# Shaping a nanobody against the chaperone CsaA

The target is CsaA, a chaperone associated with protein export. The binder is a nanobody, a single antibody domain with three binding loops, CDR1 to CDR3.

Target sequence, possibly one domain of the protein: MATIDDFKKLDIRVGKIIVVEDFPEARKPAFKITIDFGEEIGLKKSSAQVIKYYKKGDLMGRLVLGVVNFPPRQIGPFISETLTLGVPDLEGDCILIKPDGENAVIGGKLF

Starting nanobody: EVQLVESGGGLVQAGGSLRLSCVASGIKFFTSANAWYRQPPGNERDWVATIKNGNTFDADSVKGRFTVSRDNAKNTLYLQMNSLEPEDTATYYCWDDRDNIWGQGTLVTVSS

Structure prediction before any mutation:
């Protein structure tokens, strides 16, 4: 059973997508995204399998949540530096998570 | 009202150069991230280059040929395009991250 101390081990932050690129090397359809997590954390790159619901224009400027304290992962030539959070639709495809309110702070920690 | 207006597009021969400008009006514009995207005929918009806090990032397809810059006093974003190729033909769009605002675009046509 998980405890509050387990939850506190994850560093999950609000970020804003500022770059979206095609990711043709990916085994499943995906974008490469660069997320701004604010001055303390900086920019982090991620891959995101979100092509079903999101075109590049829908992603630009979008607030997301990401785990920022995992070790980097090599995905072919790409190094993933953050896990962008999503939830599944009925078919298991990703719907991104964002803050509900307008005043969320870039770099703000999930609690 | 915030508006982004691109200019500087036109017809140029392969190997040539153009400088695009994007002027912001309605608000102080350059406190976070700005970018250029381009849309080739019949295709989606592709990322070209981004500037944030004086740091620049560019797509592999334009690396070494295109340079993004910003003049905060003039509320203007620039794209210097050198060594143009026919594949660079597209409508070029300016973007500001604050309100996810796009300009109307400026057409660049590179003839062979």
């Amino acid at each position: 059973m998980a405890t509050i101390d387990d939850f506190k081990k994850l560093d999950i932050r609000v970020g804003k997508i500022i770059v979206v690129e095609d990711f043709p090397e990916a085994r499943k359809p995906a974008f490469k995204i660069t997320i701004d997590f604010g001055e303390e954390i900086g920019l982090k790159k991620s891959s995101a399998q979100v092509i079903k619901y999101y075109k590049k224009g829908d992603l630009m400027g979008r607030l997301v949540l990401g785990v920022v304290n995992f070790p980097p992962r090599q995905i072919g030539p790409f190094i993933s530096e953050t896990l962008t959070l999503g939830v599944p639709d009925l078919e298991g495809d990703c719907i991104l998570i964002k803050p509900d309110g307008e005043n969320a702070v870039i770099g703000g920690k999930l609690f | 009202e915030v508006q982004l207006v691109e200019s500087g597009g036109g017809l140029v021969q392969a190997g040539g150069s153009l400088r695009l400008s994007c002027v912001a009006s309605g608000i102080k514009f350059f406190t976070s991230a700005n970018a250029w995207y381009r849309q080739p005929p019949g295709n989606e918009r592709d990322w070209v280059a981004t500037i944030k806090n004086g740091n620049t990032f560019d797509a592999d397809s334009v690396k070494g040929r295109f340079t993004v810059s910003r003049d905060n006093a003039k509320n203007t974003l620039y794209l210097q395009m050198n060594s143009l190729e026919p594949e660079d033909t597209a409508t070029y769009y300016c973007w500001d991250d604050r309100d996810n605002i796009w300009g109307q675009g400026t057409l660049v046509t590179v003839s062979s």

Numbering runs sequentially along each chain, without an antibody scheme. The target site consists mostly of strands, where hydrophobic Ile18, Val19 and Leu43 lie among charged Lys16, Glu21, Asp22 and Asp36. Loops contribute Glu39 and Met60, and a helix supplies Lys56.

All structures and outcomes here are computed predictions, not experimental measurements. Each variant is built on and compared with the baseline, the best design so far.

## 1. Positions 33 and 100

We change alanine 33 to arginine in CDR1 and asparagine 100 to lysine in CDR3. Ala33 rests against target Ile18, and Asn100 hydrogen-bonds to the backbone of target Met60.

If these substitutions are made, the nanobody is predicted to bind far worse, so neither is kept. No reliable binding arrangement emerges. Long, charged side chains may not fit these close contacts, though either substitution could be responsible.

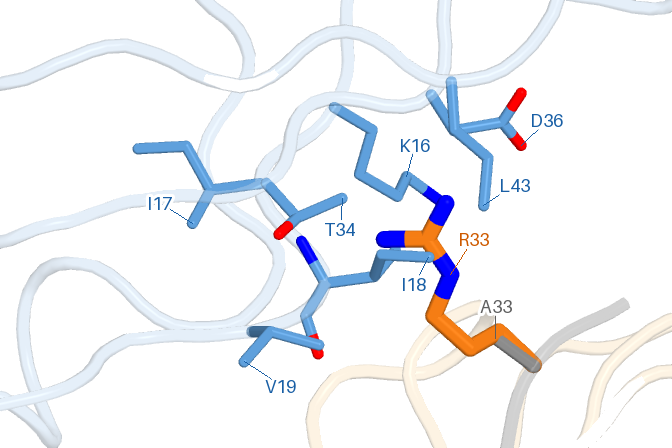
Alanine 33 to arginine, overlaid on the baseline pose near target Ile18 and Val19, with the old side chain gray, the new one orange and target residues blue. Only one of the repeated predictions is pictured each time, with dashes for its possible hydrogen bonds; the text goes by what most predictions agree on, which may be fewer bonds.

## 2. Position 52

In CDR2, we change lysine 52 to asparagine. The lysine lies against target Asp36 and Leu43, forming a salt bridge with the aspartate.

This variant is expected to associate much less readily than the baseline and is dropped. Its placement becomes uncertain, plausibly because short, neutral asparagine supplies neither the charge nor the reach of lysine.

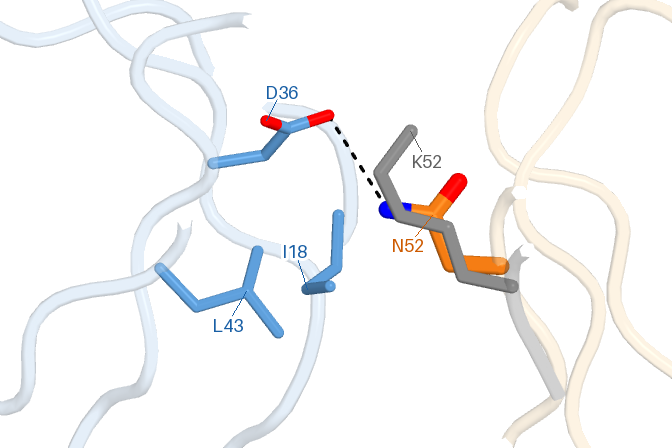
Lysine 52 to asparagine, beside target Ile18, Asp36 and Leu43.

## 3. Positions 50 and 97

Here we change threonine 50 to isoleucine in CDR2 and aspartate 97 to asparagine in CDR3. Thr50 contacts target Val19, while the backbone of Asp97 hydrogen-bonds to target Lys16.

After these substitutions, the modelled nanobody holds the target far more loosely, and the baseline stands. There is no dependable structure to inspect. Isoleucine might crowd Val19, but its effect cannot be separated from asparagine's.

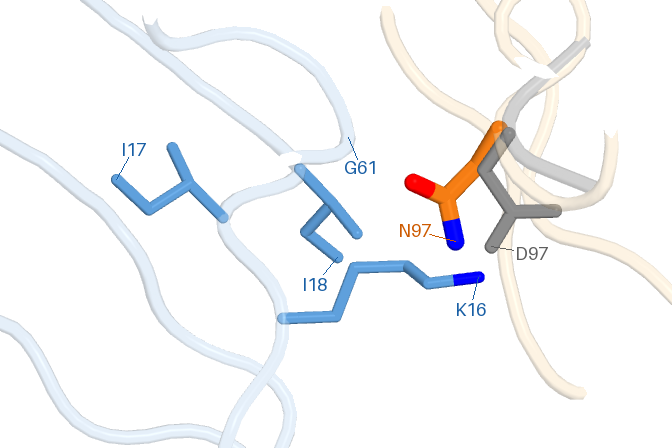
Aspartate 97 to asparagine, overlaid on the baseline pose near target Lys16 and Ile18.

## 4. Position 95

We change tryptophan 95 to histidine. This CDR3 tryptophan lies across target Ile18, Met60 and Gly61.

With histidine, predicted affinity falls sharply, so tryptophan stays. The variant finds no convincing position on the target. The smaller, more polar ring probably cannot cover this nonpolar patch as tryptophan does.

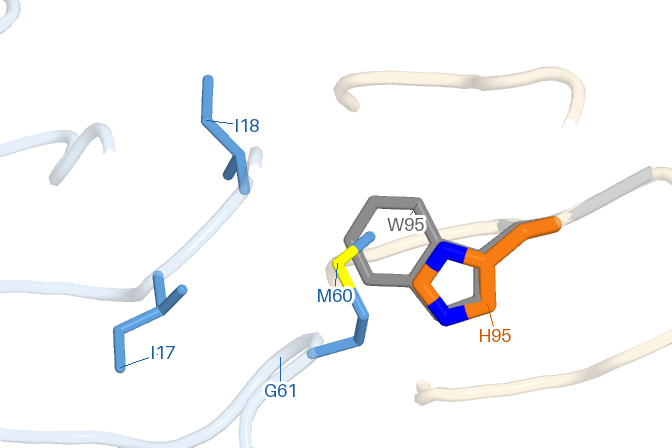
Tryptophan 95 to histidine, overlaid on the baseline pose near target Ile18, Met60 and Gly61.

## 5. Positions 50, 53, 98 and 100

This variant changes threonine 50 to alanine and asparagine 53 to glutamate in CDR2, plus arginine 98 to leucine and asparagine 100 to arginine in CDR3. Thr50 contacts target Val19, and Arg98 grazes target Lys16. Asn53 and Asn100 hydrogen-bond to target Glu39 and Met60, respectively.

Its computed binding greatly underperforms the baseline, and it is discarded. No trustworthy complex results. Repulsion between the new glutamate and target Glu39 is one possible cause among several.

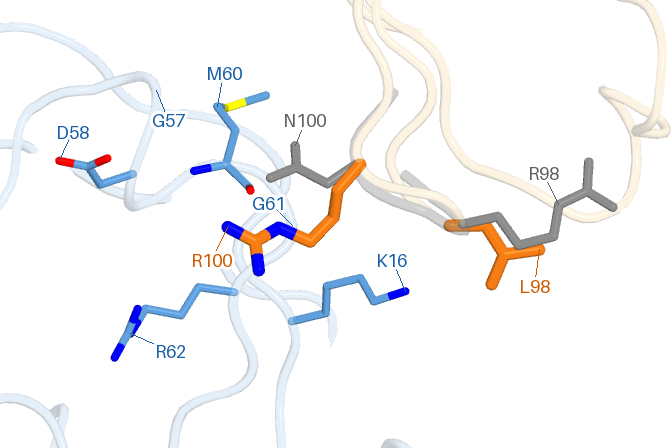
Asparagine 100 to arginine and arginine 98 to leucine, overlaid on the baseline pose near target Lys16, Met60 and Gly61.

## 6. Position 97

Now we change only aspartate 97 to histidine, at the residue whose backbone bonds to target Lys16.

If histidine is introduced, predicted binding is far worse, so aspartate remains. The complex is no longer well defined. Even a residue that bonds through its backbone needs a suitable side chain: the ring may crowd the target or reshape CDR3.

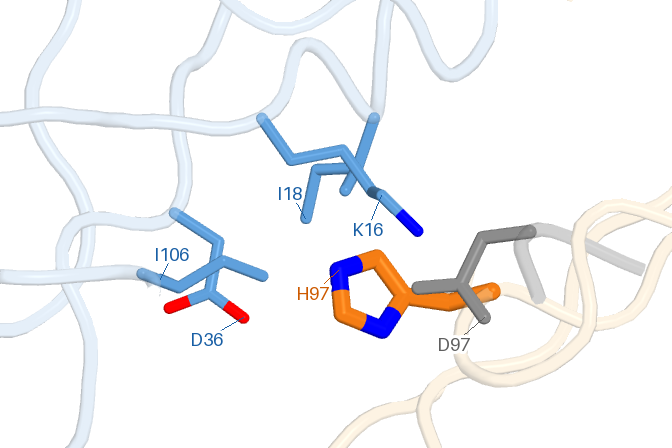
Aspartate 97 to histidine, near target Lys16, Ile18 and Asp36.

## 7. Positions 52 and 97

We change lysine 52 to isoleucine and aspartate 97 to glycine. The original residues provide the salt bridge to target Asp36 and the backbone bond to target Lys16.

The variant is predicted to associate less readily and is not kept. Ile52 contacts target Leu43 and Gly97 preserves the backbone bond, but the salt bridge disappears, as does Thr50's contact with target Val19. Those losses plausibly account for the decline.

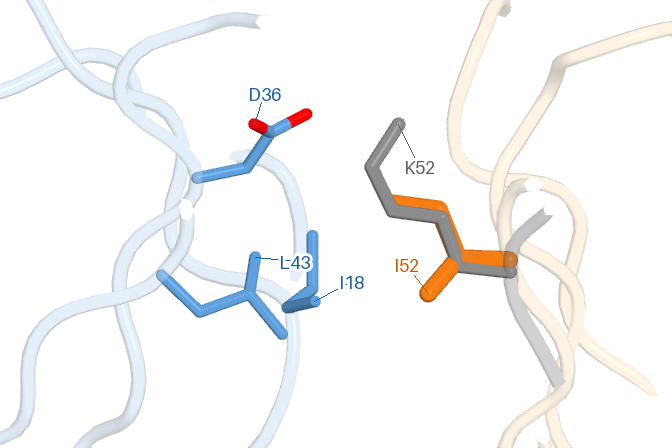
Lysine 52 to isoleucine, beside target Ile18, Asp36 and Leu43.

## 8. Position 53

We change asparagine 53 to glycine in CDR2, where the asparagine hydrogen-bonds to target Glu39.

Afterward, the nanobody is expected to hold on about as tightly as the baseline, which stays in place. Gly53 makes no lasting target contact. The hydrogen bond apparently adds little, perhaps because water can satisfy both partners.

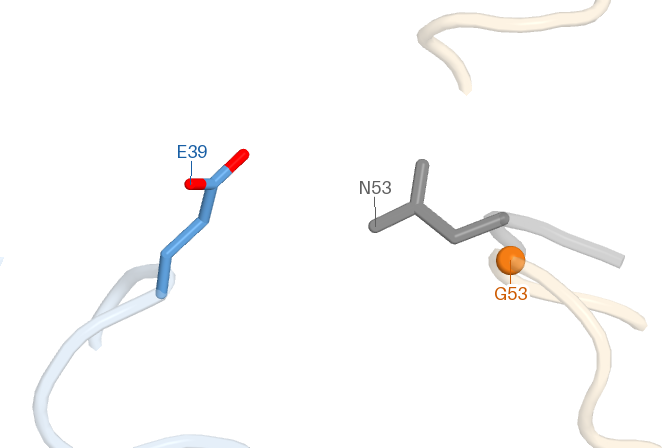
Asparagine 53 to glycine, near target Glu39.

## 9. Position 97

Changing aspartate 97 to lysine reverses the charge at the backbone contact with target Lys16.

With this substitution, computed affinity falls steeply, and the baseline is retained. No clear binding mode remains. Repulsion from Lys16 is possible, but the similar result with histidine suggests that size also matters.

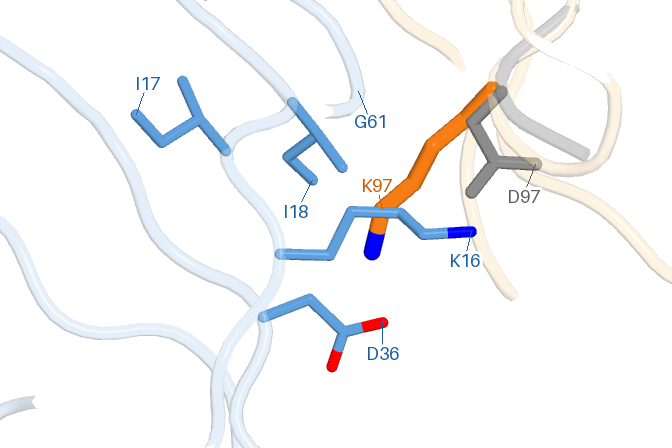
Aspartate 97 to lysine, overlaid on the baseline pose near target Lys16, Ile18 and Asp36.

## 10. Position 57

We change phenylalanine 57 to leucine in CDR2. The aromatic ring rests on target Leu43.

The variant's predicted binding outperforms the baseline, so Leu57 is carried forward. Leucine only brushes target Val19 and Leu43, and these contacts do not explain the gain. A smaller hydrophobic group may let the surrounding interface settle more comfortably.

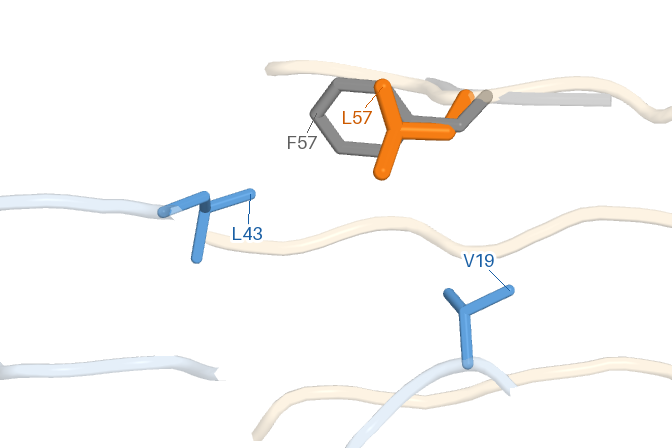
Phenylalanine 57 to leucine, beside target Val19 and Leu43.

## 11. Positions 30 and 98

We change phenylalanine 30 to glutamate in CDR1 and arginine 98 to lysine in CDR3. Phe30 has no persistent target contact, and Arg98 grazes target Lys16.

If both substitutions are made, the nanobody is predicted to bind better, and both join the baseline. Glu30 likewise has no regular partner, and Lys98 still grazes Lys16, so the contacts leave the improvement unexplained.

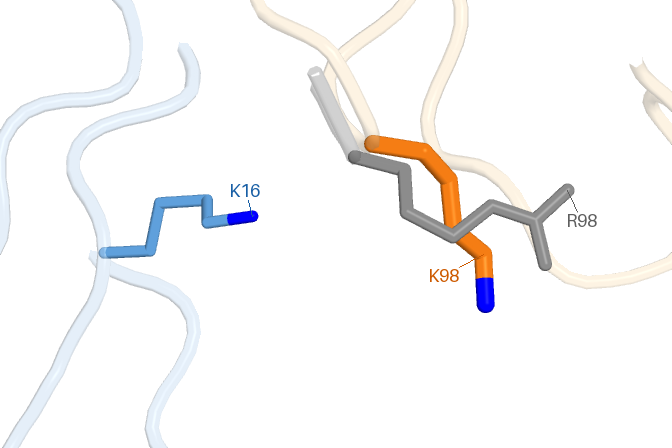
Arginine 98 to lysine, near target Lys16.

## 12. Position 57

We change leucine 57 to valine. In the current baseline, leucine lightly touches target Val19, Thr34 and Leu43.

The modelled variant associates much less readily, so leucine stays. Valine maintains none of these contacts and is probably too short. Together with phenylalanine, this suggests a narrow preference for size and shape.

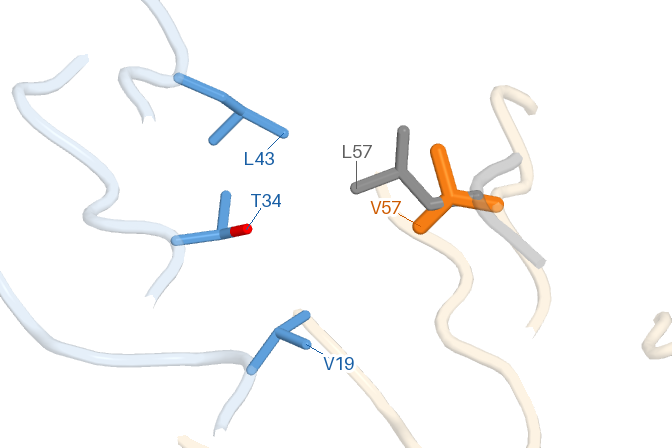
Leucine 57 to valine, near target Val19, Thr34 and Leu43.

## 13. Positions 29, 30, 52 and 57

We change phenylalanine 29 to leucine, glutamate 30 to phenylalanine, lysine 52 to arginine and leucine 57 to phenylalanine. The first two, in CDR1, lack stable target contacts. Lys52 pairs with target Asp36, and Leu57 skims the patch around target Leu43.

After these substitutions, the predicted hold is far looser, and none is kept. Yet Arg52 retains the salt bridge and hydrogen-bonds to the backbone of target Gly38, and both it and Phe57 contact Leu43. The CDR1 pair remains unengaged. These contacts do not explain the loss, although undoing earlier substitutions may contribute.

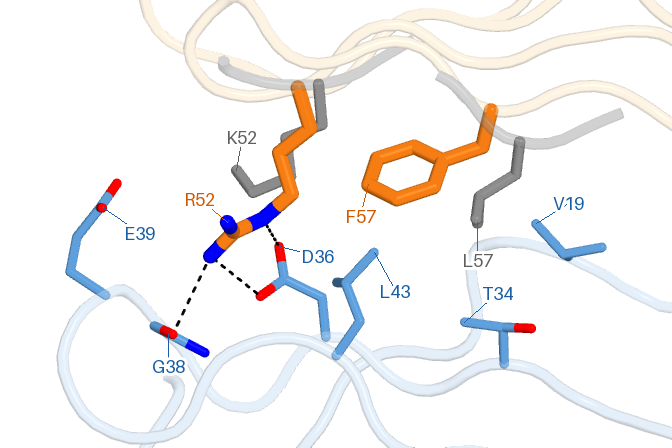
Lysine 52 to arginine and leucine 57 to phenylalanine, near target Asp36, Gly38 and Leu43.

## 14. Positions 57 and 97

We change leucine 57 to tyrosine and aspartate 97 to asparagine. Leu57 brushes target Val19, Thr34 and Leu43. Asp97 bonds to and leans on target Lys16, close to the like charge of target Asp36.

With this pair, expected affinity falls greatly, and the baseline stands. No reliable pose is found. Tyrosine may be too bulky, though asparagine also appeared in variant 3 and could share responsibility.

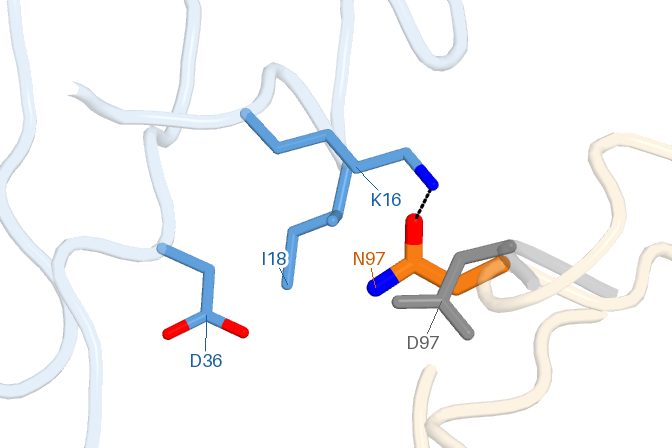
Aspartate 97 to asparagine, near target Lys16, Ile18 and Asp36.

## 15. Positions 31, 56, 58 and 97

We change threonine 31 to glycine in CDR1, threonine 56 to isoleucine and aspartate 58 to tyrosine in CDR2, and aspartate 97 to serine in CDR3. Only Asp97 consistently touches the target, at Lys16.

This variant's computed binding outperforms the baseline, and all four substitutions are carried forward. Ser97 keeps the backbone bond without placing a negative charge near target Asp36. The other three still lack steady contacts, but binder Asn55 now rests on target Leu43.

Serine may relieve repulsion while remaining small. However, the asparagine and glycine variants also removed that charge and fared worse alongside other substitutions, so serine cannot take sole credit.

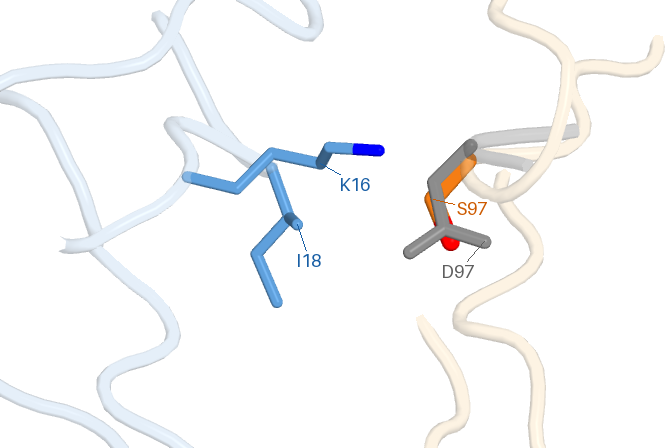
Aspartate 97 to serine, beside target Lys16 and Ile18.

## 16. Positions 33, 52, 53 and 57

We change alanine 33 to serine, lysine 52 to asparagine, asparagine 53 to leucine and leucine 57 to glutamate. The first three contact target Ile18, Asp36 and Glu39, respectively, while Leu57 skims the target's Leu43 patch.

If these substitutions are made, binding is predicted to be far worse, and they are discarded. Ser33 still meets Ile18, Asn52 contacts Leu43, Leu53 grazes Glu39, and Glu57 forms a salt bridge with target Lys45. That new bridge apparently cannot offset losing Lys52 and Leu57, consistent with variants 2 and 12.

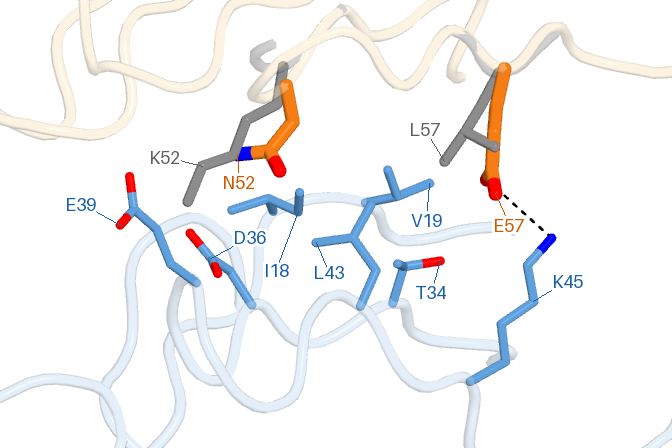
Lysine 52 to asparagine and leucine 57 to glutamate, near target Asp36, Leu43 and Lys45.

## What CsaA wants from a binder

The best design is variant 15, predicted to bind far better than the starting nanobody. It carries Glu30, Gly31, Ile56, Leu57, Tyr58, Ser97 and Lys98.

Final sequence: EVQLVESGGGLVQAGGSLRLSCVASGIKFEGSANAWYRQPPGNERDWVATIKNGNILYADSVKGRFTVSRDNAKNTLYLQMNSLEPEDTATYYCWDSKDNIWGQGTLVTVSS

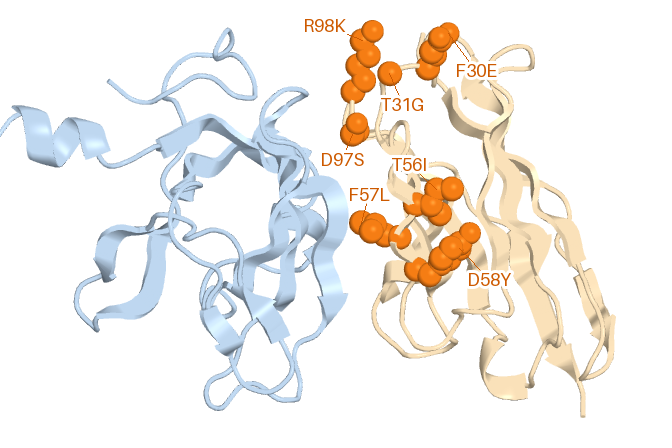
The final complex, with the target pale blue, the binder pale orange and side chains that differ from the start as orange spheres.

The predictions favor broad nonpolar coverage, with binder Trp95 spanning target Ile18, Met60 and Gly61. The framework contributes too, although it was never varied: Tyr37 and Trp102 contact target Met60, Trp47 covers target Val19 and Glu21, and Asp46 pairs with target Lys56.

Around this core, they favor lysine at binder position 52, facing target Asp36, and leucine at 57. Position 97 appears to suit a small residue that preserves the backbone bond to target Lys16, while position 53 tolerates glycine. Compact Ala33 and Thr50 and hydrogen-bonding Asn100 are sensible to retain, though they were changed only in combinations.

The predictions disfavor histidine at 95, asparagine at 52, valine at 57, and histidine or lysine at 97. On this surface, they reward a side chain's fit more consistently than an added hydrogen bond or salt bridge.